Nanobody Variants Against an ACB Domain

The target was an ACB (acyl-CoA-binding) domain-containing protein from Bilateria, possibly just one domain of it. Its site spanned helices and loops, with a small hydrophobic patch among many basic side chains.

Target sequence: MTLTFDEAAEKVRKLKKTPPDEQMLELYSLYKQSTMGDNPNANPPSTLDVKGKQKFNAWKSRKGMSKEDAKKAYIAAAEKAIASIGCNP

Starting nanobody: EVQLVESGGGLVQPGGSLRLSCAASGFFFDPLYMSWVRQAPGKGLEWIGRISLKGTTKYNPSLKSLVTISRDNSKNTLYLQMNSLRAEDTATYYCARSWSEYTAMDYWGQGTTVTVSS

The two are predicted to dock like this:
């Protein structure tokens, strides 16, 4: 399947249910790397915000990945989520 | 473990105002749509409205002038402000989450009871 990045992002919002946390972190981190590049590490969340910290660190872990490579990886992660969860038309 | 816990219910006089809170934990709150639904005694569920991940709201037209939904993603909390309360607003108020406007609400709180009475 040859989805574009924008098509993949649109289909992710149409998943039949909320992705599990691991898939959510994968999709989030690749999306942020694809659109914003490396995490600037400027405003880390509070250590009391466990879920916020997980997202911040997941994006940070993509450091050095080009936007182009991140888009390809995002598309692959989206296709995996669609296959496992299903998507509304 | 996904949890949604409503609070702020109680007894209020007609014409009064009340702010309900819904505290979320155990999941990533900010990418989700959040909704308020109520159930008056002996009645079915009545959808109040929802708020998108970006803060865009949509309301039941019959309640639009009485309610405001907001969210604070930094506190993982959803709010319902109700004004000019009437006896018919007596109900249990629930918050619920969904992935999108097209998906069913998959987790619901236990509810908080609001009684509007003299």
């Amino acid at each position: 399947m040859t989805l574009t990045f924008d098509e993949a992002a649109e289909k992710v919002r149409k998943l039949k249910k909320t992705p599990p946390d691991e898939q959510m972190l994968e999709l989030y981190s690749l999306y942020k790397q694809s659109t914003m590049g490396d995490n600037p590490n400027a405003n880390p969340p509070s250590t009391l915000d466990v879920k916020g910290k997980q997202k911040f660190n997941a994006w940070k872990s993509r450091k050095g990945m080009s936007k182009e490579d991140a888009k390809k990886a995002y598309i692959a992660a989206a296709e995996k989520a669609i296959a496992s969860i299903g998507c509304n038309p | 473990e996904v949890q949604l816990v409503e609070s702020g219910g109680g007894l209020v006089q007609p014409g009064g105002s009340l702010r309900l809170s819904c505290a979320a934990s155990g999941f990533f709150f900010d990418p989700l749509y959040m909704s308020w639904v109520r159930q008056a005694p002996g009645k079915g569920l009545e959808w109040i409205g929802r708020i998108s991940l970006k803060g865009t709201t949509k309301y039941n037209p019959s309640l639009k002038s009485l309610v405001t939904i907001s969210r604070d993603n930094s506190k993982n909390t959803l709010y319902l402000q109700m004004n000019s309360l009437r006896a018919e607003d007596t109900a249990t108020y629930y918050c619920a989450r969904s992935w999108s406007e097209y998906t069913a609400m998959d987790y619901w709180g236990q509810g908080t009871t609001v009684t509007v009475s003299s």

Nothing was measured in a lab: the structures and the effect of every mutation were computed predictions. Residues are numbered sequentially along each chain, not by an antibody scheme.

In the starting model, the binder's CDR1 met the helices. Its F28 lay against target D21, M24, L25, K51, Q54 and K55, and its D30 formed a salt bridge with K55. In CDR2, L53 rested on target R13. In CDR3, W99 lay along the target stretch from V12 to P19, and T103 touched K16.

1. The first round changed the binder's CDR1, with G to W at position 26 and F to E at position 28. G26 had grazed target D21 and K51, while F28 had covered the patch around M24 and L25. Predicted affinity decreased sharply from the start, and no reliable pose emerged. A carboxylate probably suited that patch poorly, though the bulky tryptophan may also have interfered.

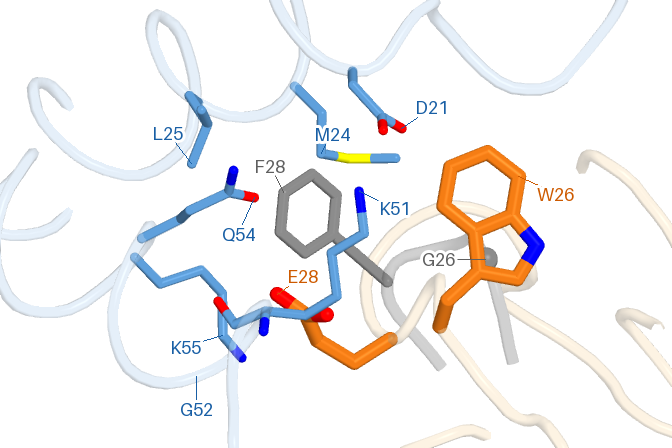
F to E at 28 and G to W at 26, overlaid on the earlier pose near target D21, M24, L25 and K51, with old side chains gray, new ones orange and target residues blue. The close-ups each come from a single predicted structure, whose polar contacts are dashed; the text counts only contacts that most of the models share.

2. The binder took F to Y at position 28 and R to S at position 97. F28 had sat on the helical patch, and R97 in CDR3 had brushed target T18. The pair was predicted to be strongly deleterious, and the binder could not be placed with confidence. Burying a hydroxyl may have been costly, or R97 may have supported the shape of CDR3.

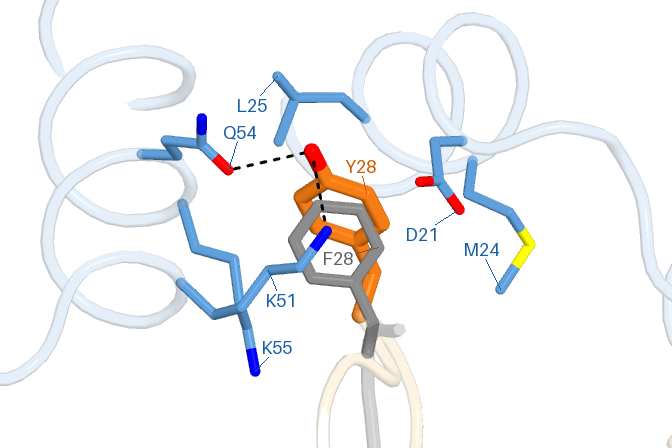
F to Y at 28, among target D21, M24, L25, K51, Q54 and K55.

3. Next came F to L at position 27 and L to I at position 53. Binder F27 had only skimmed target K51, and L53 had leaned on R13. These mutations were predicted to weaken binding greatly. With no dependable pose, contacts could not explain why such conservative changes cost so much.

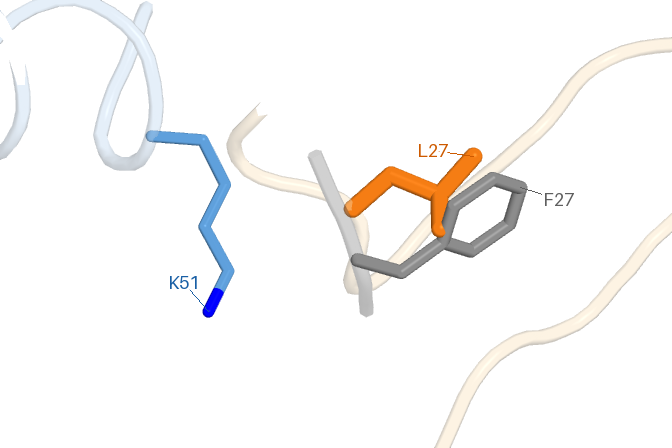
F to L at 27, overlaid on the earlier pose beside target K51.

4. This round altered CDR3 with T to I at position 103 and D to T at position 106. T103 had contacted target K16, and D106 had just reached T18. A large decrease in predicted affinity followed, leaving the new contacts uncertain. Losing an acid and adding a greasy side chain may have suited this lysine-bearing target loop poorly.

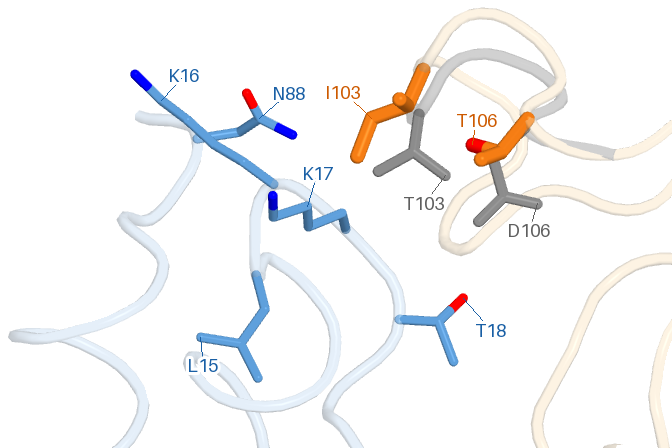
T to I at 103 and D to T at 106, overlaid on the earlier pose near target K16, K17 and T18.

5. The mutations were Y to E at position 102 and D to N at position 106, where the binder had lightly touched target N88 and T18, respectively. Binding was predicted to be far weaker, with no settled pose. Either original residue may have helped organize CDR3 despite its slight contact.

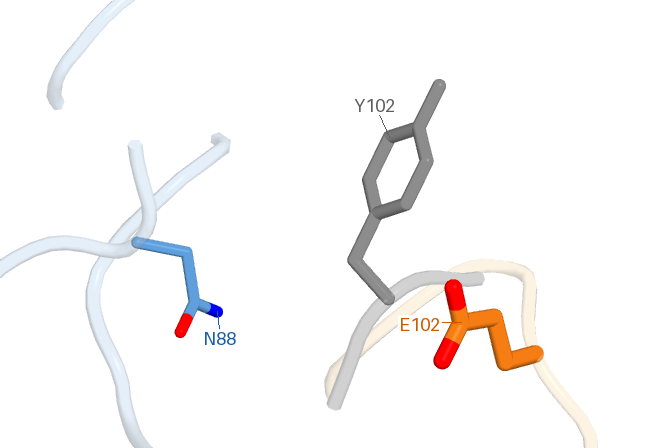
Y to E at 102, overlaid on the earlier pose beside target N88.

6. CDR1 received F to N at position 28 and P to L at position 31. F28 had spanned the helical patch, while P31 had touched target M24 and hydrogen-bonded to R13 through its own backbone. The combination was predicted to be about neutral, so the start remained the running best. N28 retained only K51, but L31 kept the proline's contacts and added target Y28 and K55. Binder L32 gained M24 and S100 gained R13, while W99 lost K17 and one hydrogen bond to R13. The new packing plausibly offset the missing ring.

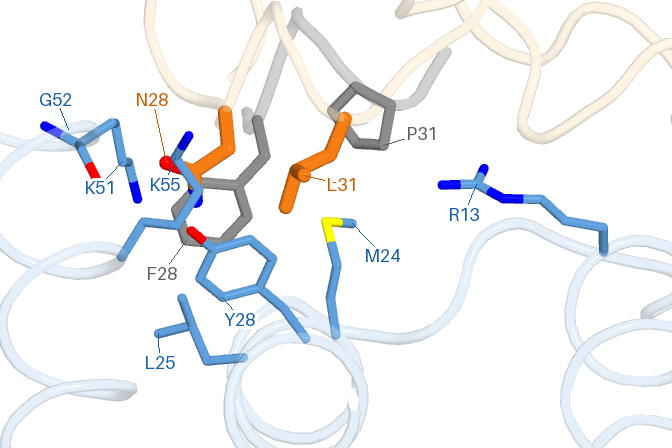
F to N at 28 and P to L at 31, with target R13, M24, Y28, K51 and K55.

7. F to I at position 28 was paired with D to T at position 106. The binder's ring had covered target M24 and L25, and its aspartate had skirted T18. Predicted affinity decreased steeply, and the pose was unresolved. A branched side chain may have fitted the patch less well than a flat ring, but the lost acid could equally have mattered.

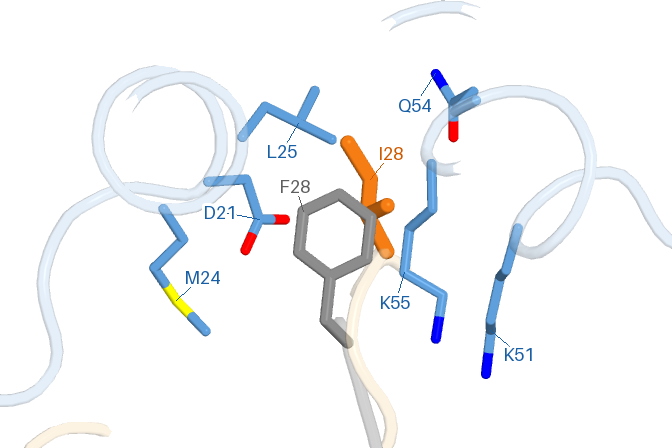
F to I at 28, facing target D21, M24, L25, K51, Q54 and K55.

8. In CDR3, T to R at position 103 accompanied D to L at position 106, replacing residues beside target K16 and T18. This was predicted to be highly deleterious. No trustworthy pose resulted, but making the loop more positive near target K16 and K17 could have caused repulsion.

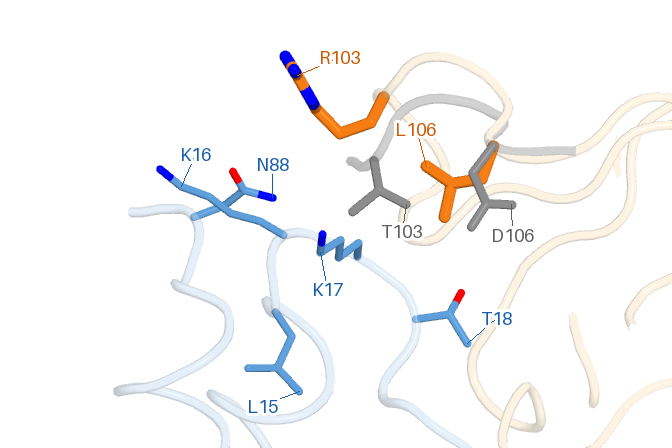
T to R at 103 and D to L at 106, overlaid on the earlier pose near target K16, K17 and T18.

9. This round made F to K at position 28 and W to S at position 99. Binder F28 had occupied the helical patch. W99 had hydrogen-bonded to the backbone of target V12 and R13 and pressed against the following loop and M24. Predicted binding weakened severely, with no credible placement. Removing both rings probably stripped away much of the buried surface.

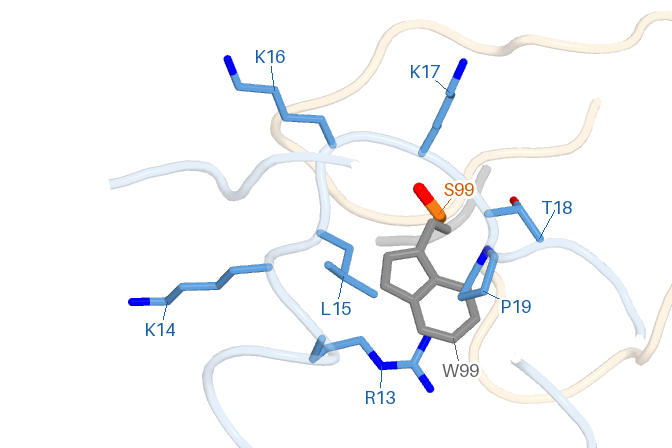
W to S at 99, overlaid on the earlier pose along target R13 to P19.

10. The binder received F to V at position 28 and L to H at position 53, where it had contacted the target's helical patch and R13, respectively. Predicted affinity decreased, and the binder's position was uncertain. Valine may have been too small to replace the ring without added packing nearby.

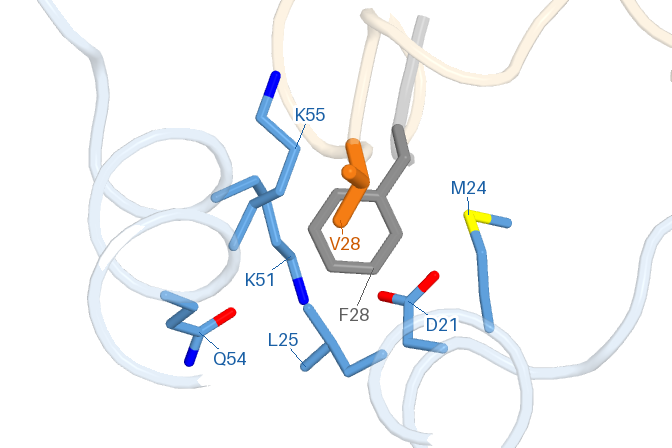
F to V at 28, near target D21, M24, L25, K51, Q54 and K55.

11. G to R at position 26 came with L to Y at position 53. Binder G26 had grazed target D21 and K51, and L53 had rested on R13. The pair was predicted to strengthen binding and became the running best. R26 remained at the fringe, while Y53 lay against R13. An aromatic face can interact favorably with arginine's positive charge, making tyrosine a plausible contributor, although neither mutation was tested alone.

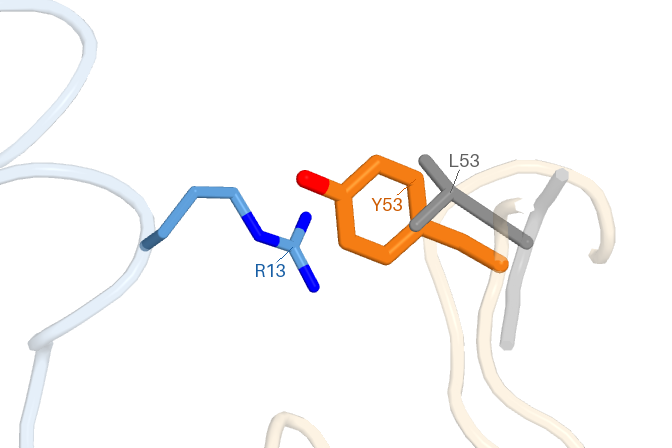
L to Y at 53, beside target R13.

12. Three mutations followed: R to G at position 26, P to M at position 31 and K to T at position 58. Binder R26 had brushed target D21 and K51, P31 had met R13 and M24, and K58 in CDR2 had made no lasting contact. Predicted affinity increased greatly, and this design, still carrying Y53, became the running best. M31 kept the backbone hydrogen bond to R13 and reached target M24, Y28 and K55. G26 only skimmed K51 and T58 stayed clear, while binder F28 lost Q54 and W99 lost L15. Methionine probably filled space that proline had left open, though shedding two positive charges may also have helped against this basic site.

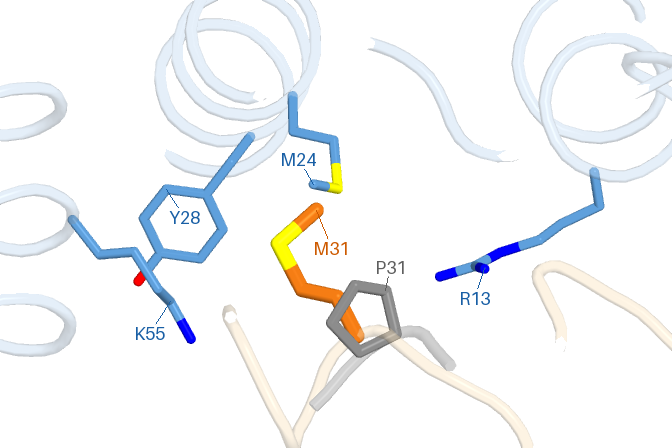
P to M at 31, among target R13, M24, Y28 and K55.

13. The running best received G to N at position 26, F to K at position 27 and D to G at position 106. G26 and F27 had lightly touched target K51, and D106 by now hydrogen-bonded to T18. The set was predicted to weaken binding markedly and gave no reliable pose. Placing a lysine near K51 and removing that hydrogen bond were both plausible causes.

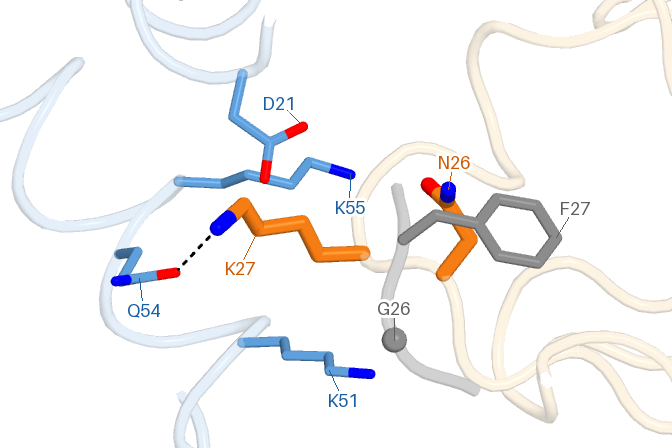
F to K at 27 and G to N at 26, near target D21, K51, Q54 and K55.

14. This round combined Y to H at position 53, S to A at position 100 and T to E at position 103. Binder Y53 had lain on target R13, S100 had hydrogen-bonded to the R13 backbone, and T103 had touched K16. Together the mutations were predicted to be deleterious. H53 still met R13, E103 kept K16 and hydrogen-bonded to N88, and W99 regained L15, but A100 made only glancing contacts. The lost hydroxyl or the smaller ring may have outweighed the additions.

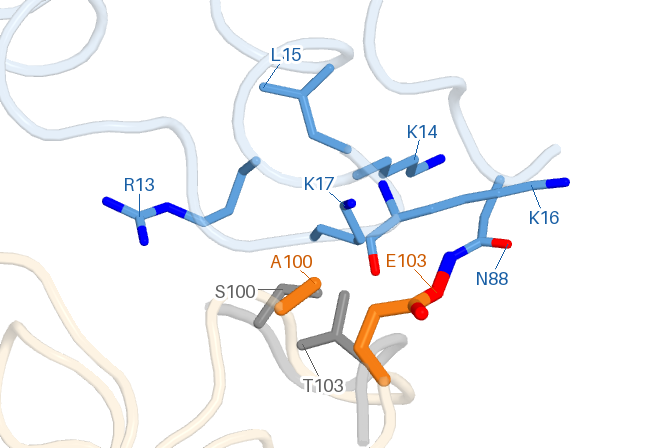
T to E at 103 and S to A at 100, with target R13 to K17 and N88.

15. The mutations were G to L at position 26, F to S at position 28 and Y to W at position 53. Binder G26 had bordered target K51, F28 had covered the helical patch, and Y53 had contacted R13. Predicted affinity decreased by a wide margin. L26 stayed peripheral and W53 kept R13, but S28 held only M24, while binder F27 moved onto D21, M24 and L25. The neighboring ring apparently could not substitute for F28, though W53 may have shared the cost.

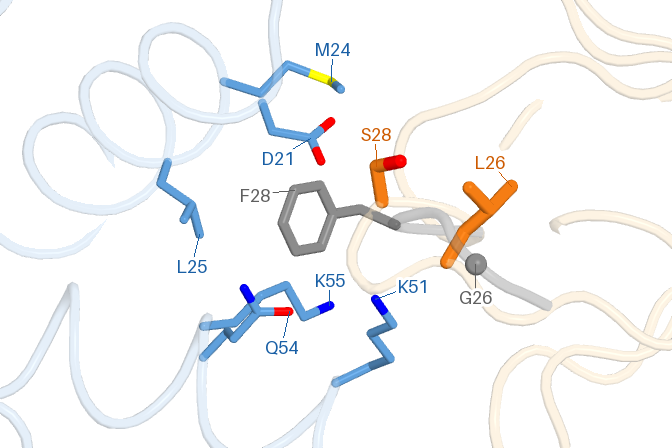
F to S at 28 and G to L at 26, with target D21, M24, L25 and K51.

16. F to Q at position 27 was joined by Y to E at position 53. Binder F27 had scarcely reached target K51, and Y53 had rested on R13. The pair was predicted to be strongly deleterious. Yet E53 formed a salt bridge with R13, and Q27 contacted K51 and K55, with a backbone hydrogen bond to the latter. Meanwhile binder F28 lost K51, and M31 lost M24 and K55. The polar gains, which must compete with water, probably did not repay the disturbed packing.

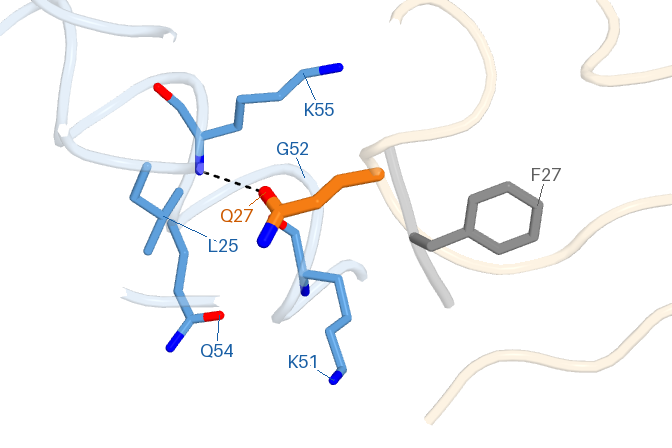
F to Q at 27, with the old binder overlaid on the new pose near target L25, K51, Q54 and K55.

17. The binder took Y to E at position 53, W to D at position 99 and D to Q at position 106. Y53 had touched target R13, W99 had lined the stretch from V12 to P19, and D106 had hydrogen-bonded to T18. Predicted binding weakened drastically, and the complex could not be modelled with confidence. Aspartate, like serine earlier, probably could not replace tryptophan's broad surface.

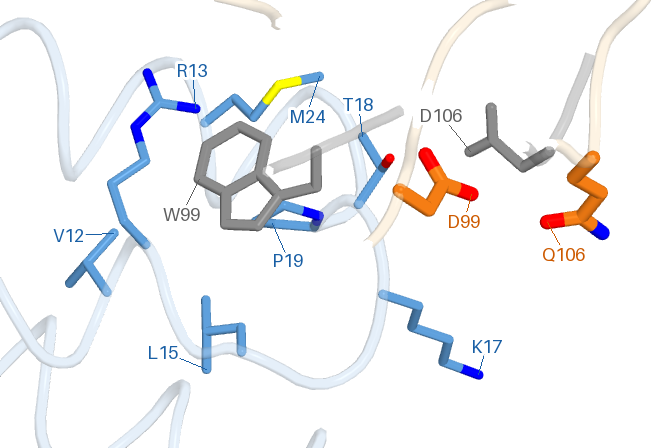
W to D at 99 and D to Q at 106, overlaid on the earlier pose near target V12, R13, T18, P19 and M24.

18. This round made F to M at position 27, R to L at position 97 and Y to T at position 102. Binder F27 and R97 had grazed target K51 and T18, respectively, while Y102 had lain on K14 and hydrogen-bonded through its backbone to N88. A large decrease in predicted affinity resulted. M27 gained extensive contacts, including backbone hydrogen bonds to D21 and K55, and L97 settled on T18. However, T102 only brushed N88, binder F28 lost D21 and K51, and M31 lost target Y28. The new contacts may have come at the expense of better ones.

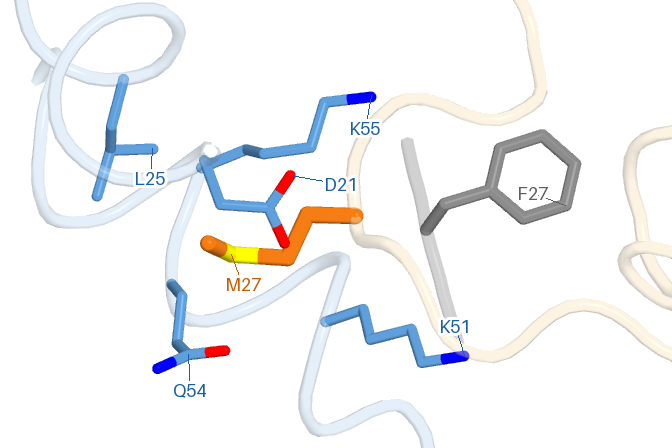
F to M at 27, among target D21, L25, K51, Q54 and K55.

The best design overall came from round 12. It differed from the start by P to M at position 31, L to Y at position 53 and K to T at position 58. Its predicted affinity was far higher, and its interface was modelled with moderate confidence.

Final sequence: EVQLVESGGGLVQPGGSLRLSCAASGFFFDMLYMSWVRQAPGKGLEWIGRISYKGTTTYNPSLKSLVTISRDNSKNTLYLQMNSLRAEDTATYYCARSWSEYTAMDYWGQGTTVTVSS

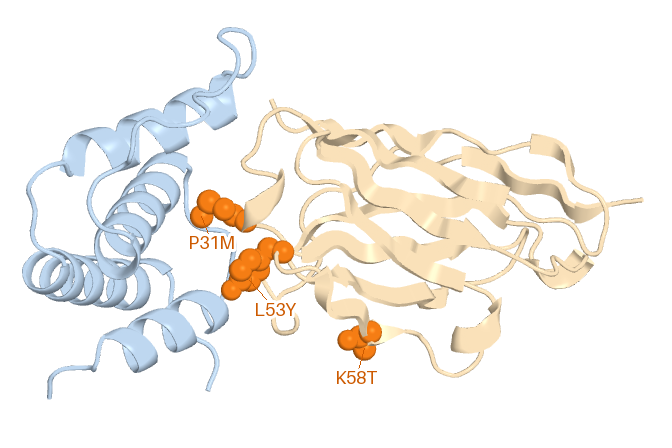
The whole final complex, with the target pale blue, the binder pale orange and side chains that differ from the start as orange spheres.

Against this target, the predictions favored broad hydrophobic packing edged by polar contacts. In the binder's CDR1, that meant phenylalanine at 28 over target M24 and L25, a long nonpolar side chain such as methionine at 31 reaching target Y28, and D30, never varied, paired with K55. In CDR2, they favored tyrosine at 53 against target R13. In CDR3, the preferred design kept tryptophan at 99 along the target loop, hydrogen bonds from S100 to R13 and from D106 to T18, and Y102 and T103 against K14 and K16.

The predictions disfavored replacing W99 or D106, replacing F28 without compensating packing nearby, and adding positive charge at 27, 28 or 103, close to target lysines. Variants that changed the lightly engaged F27 or R97 also fared badly, and extra hydrogen bonds or salt bridges did not rescue designs whose packing had slipped. Because every round combined mutations, each of these preferences remained an inference.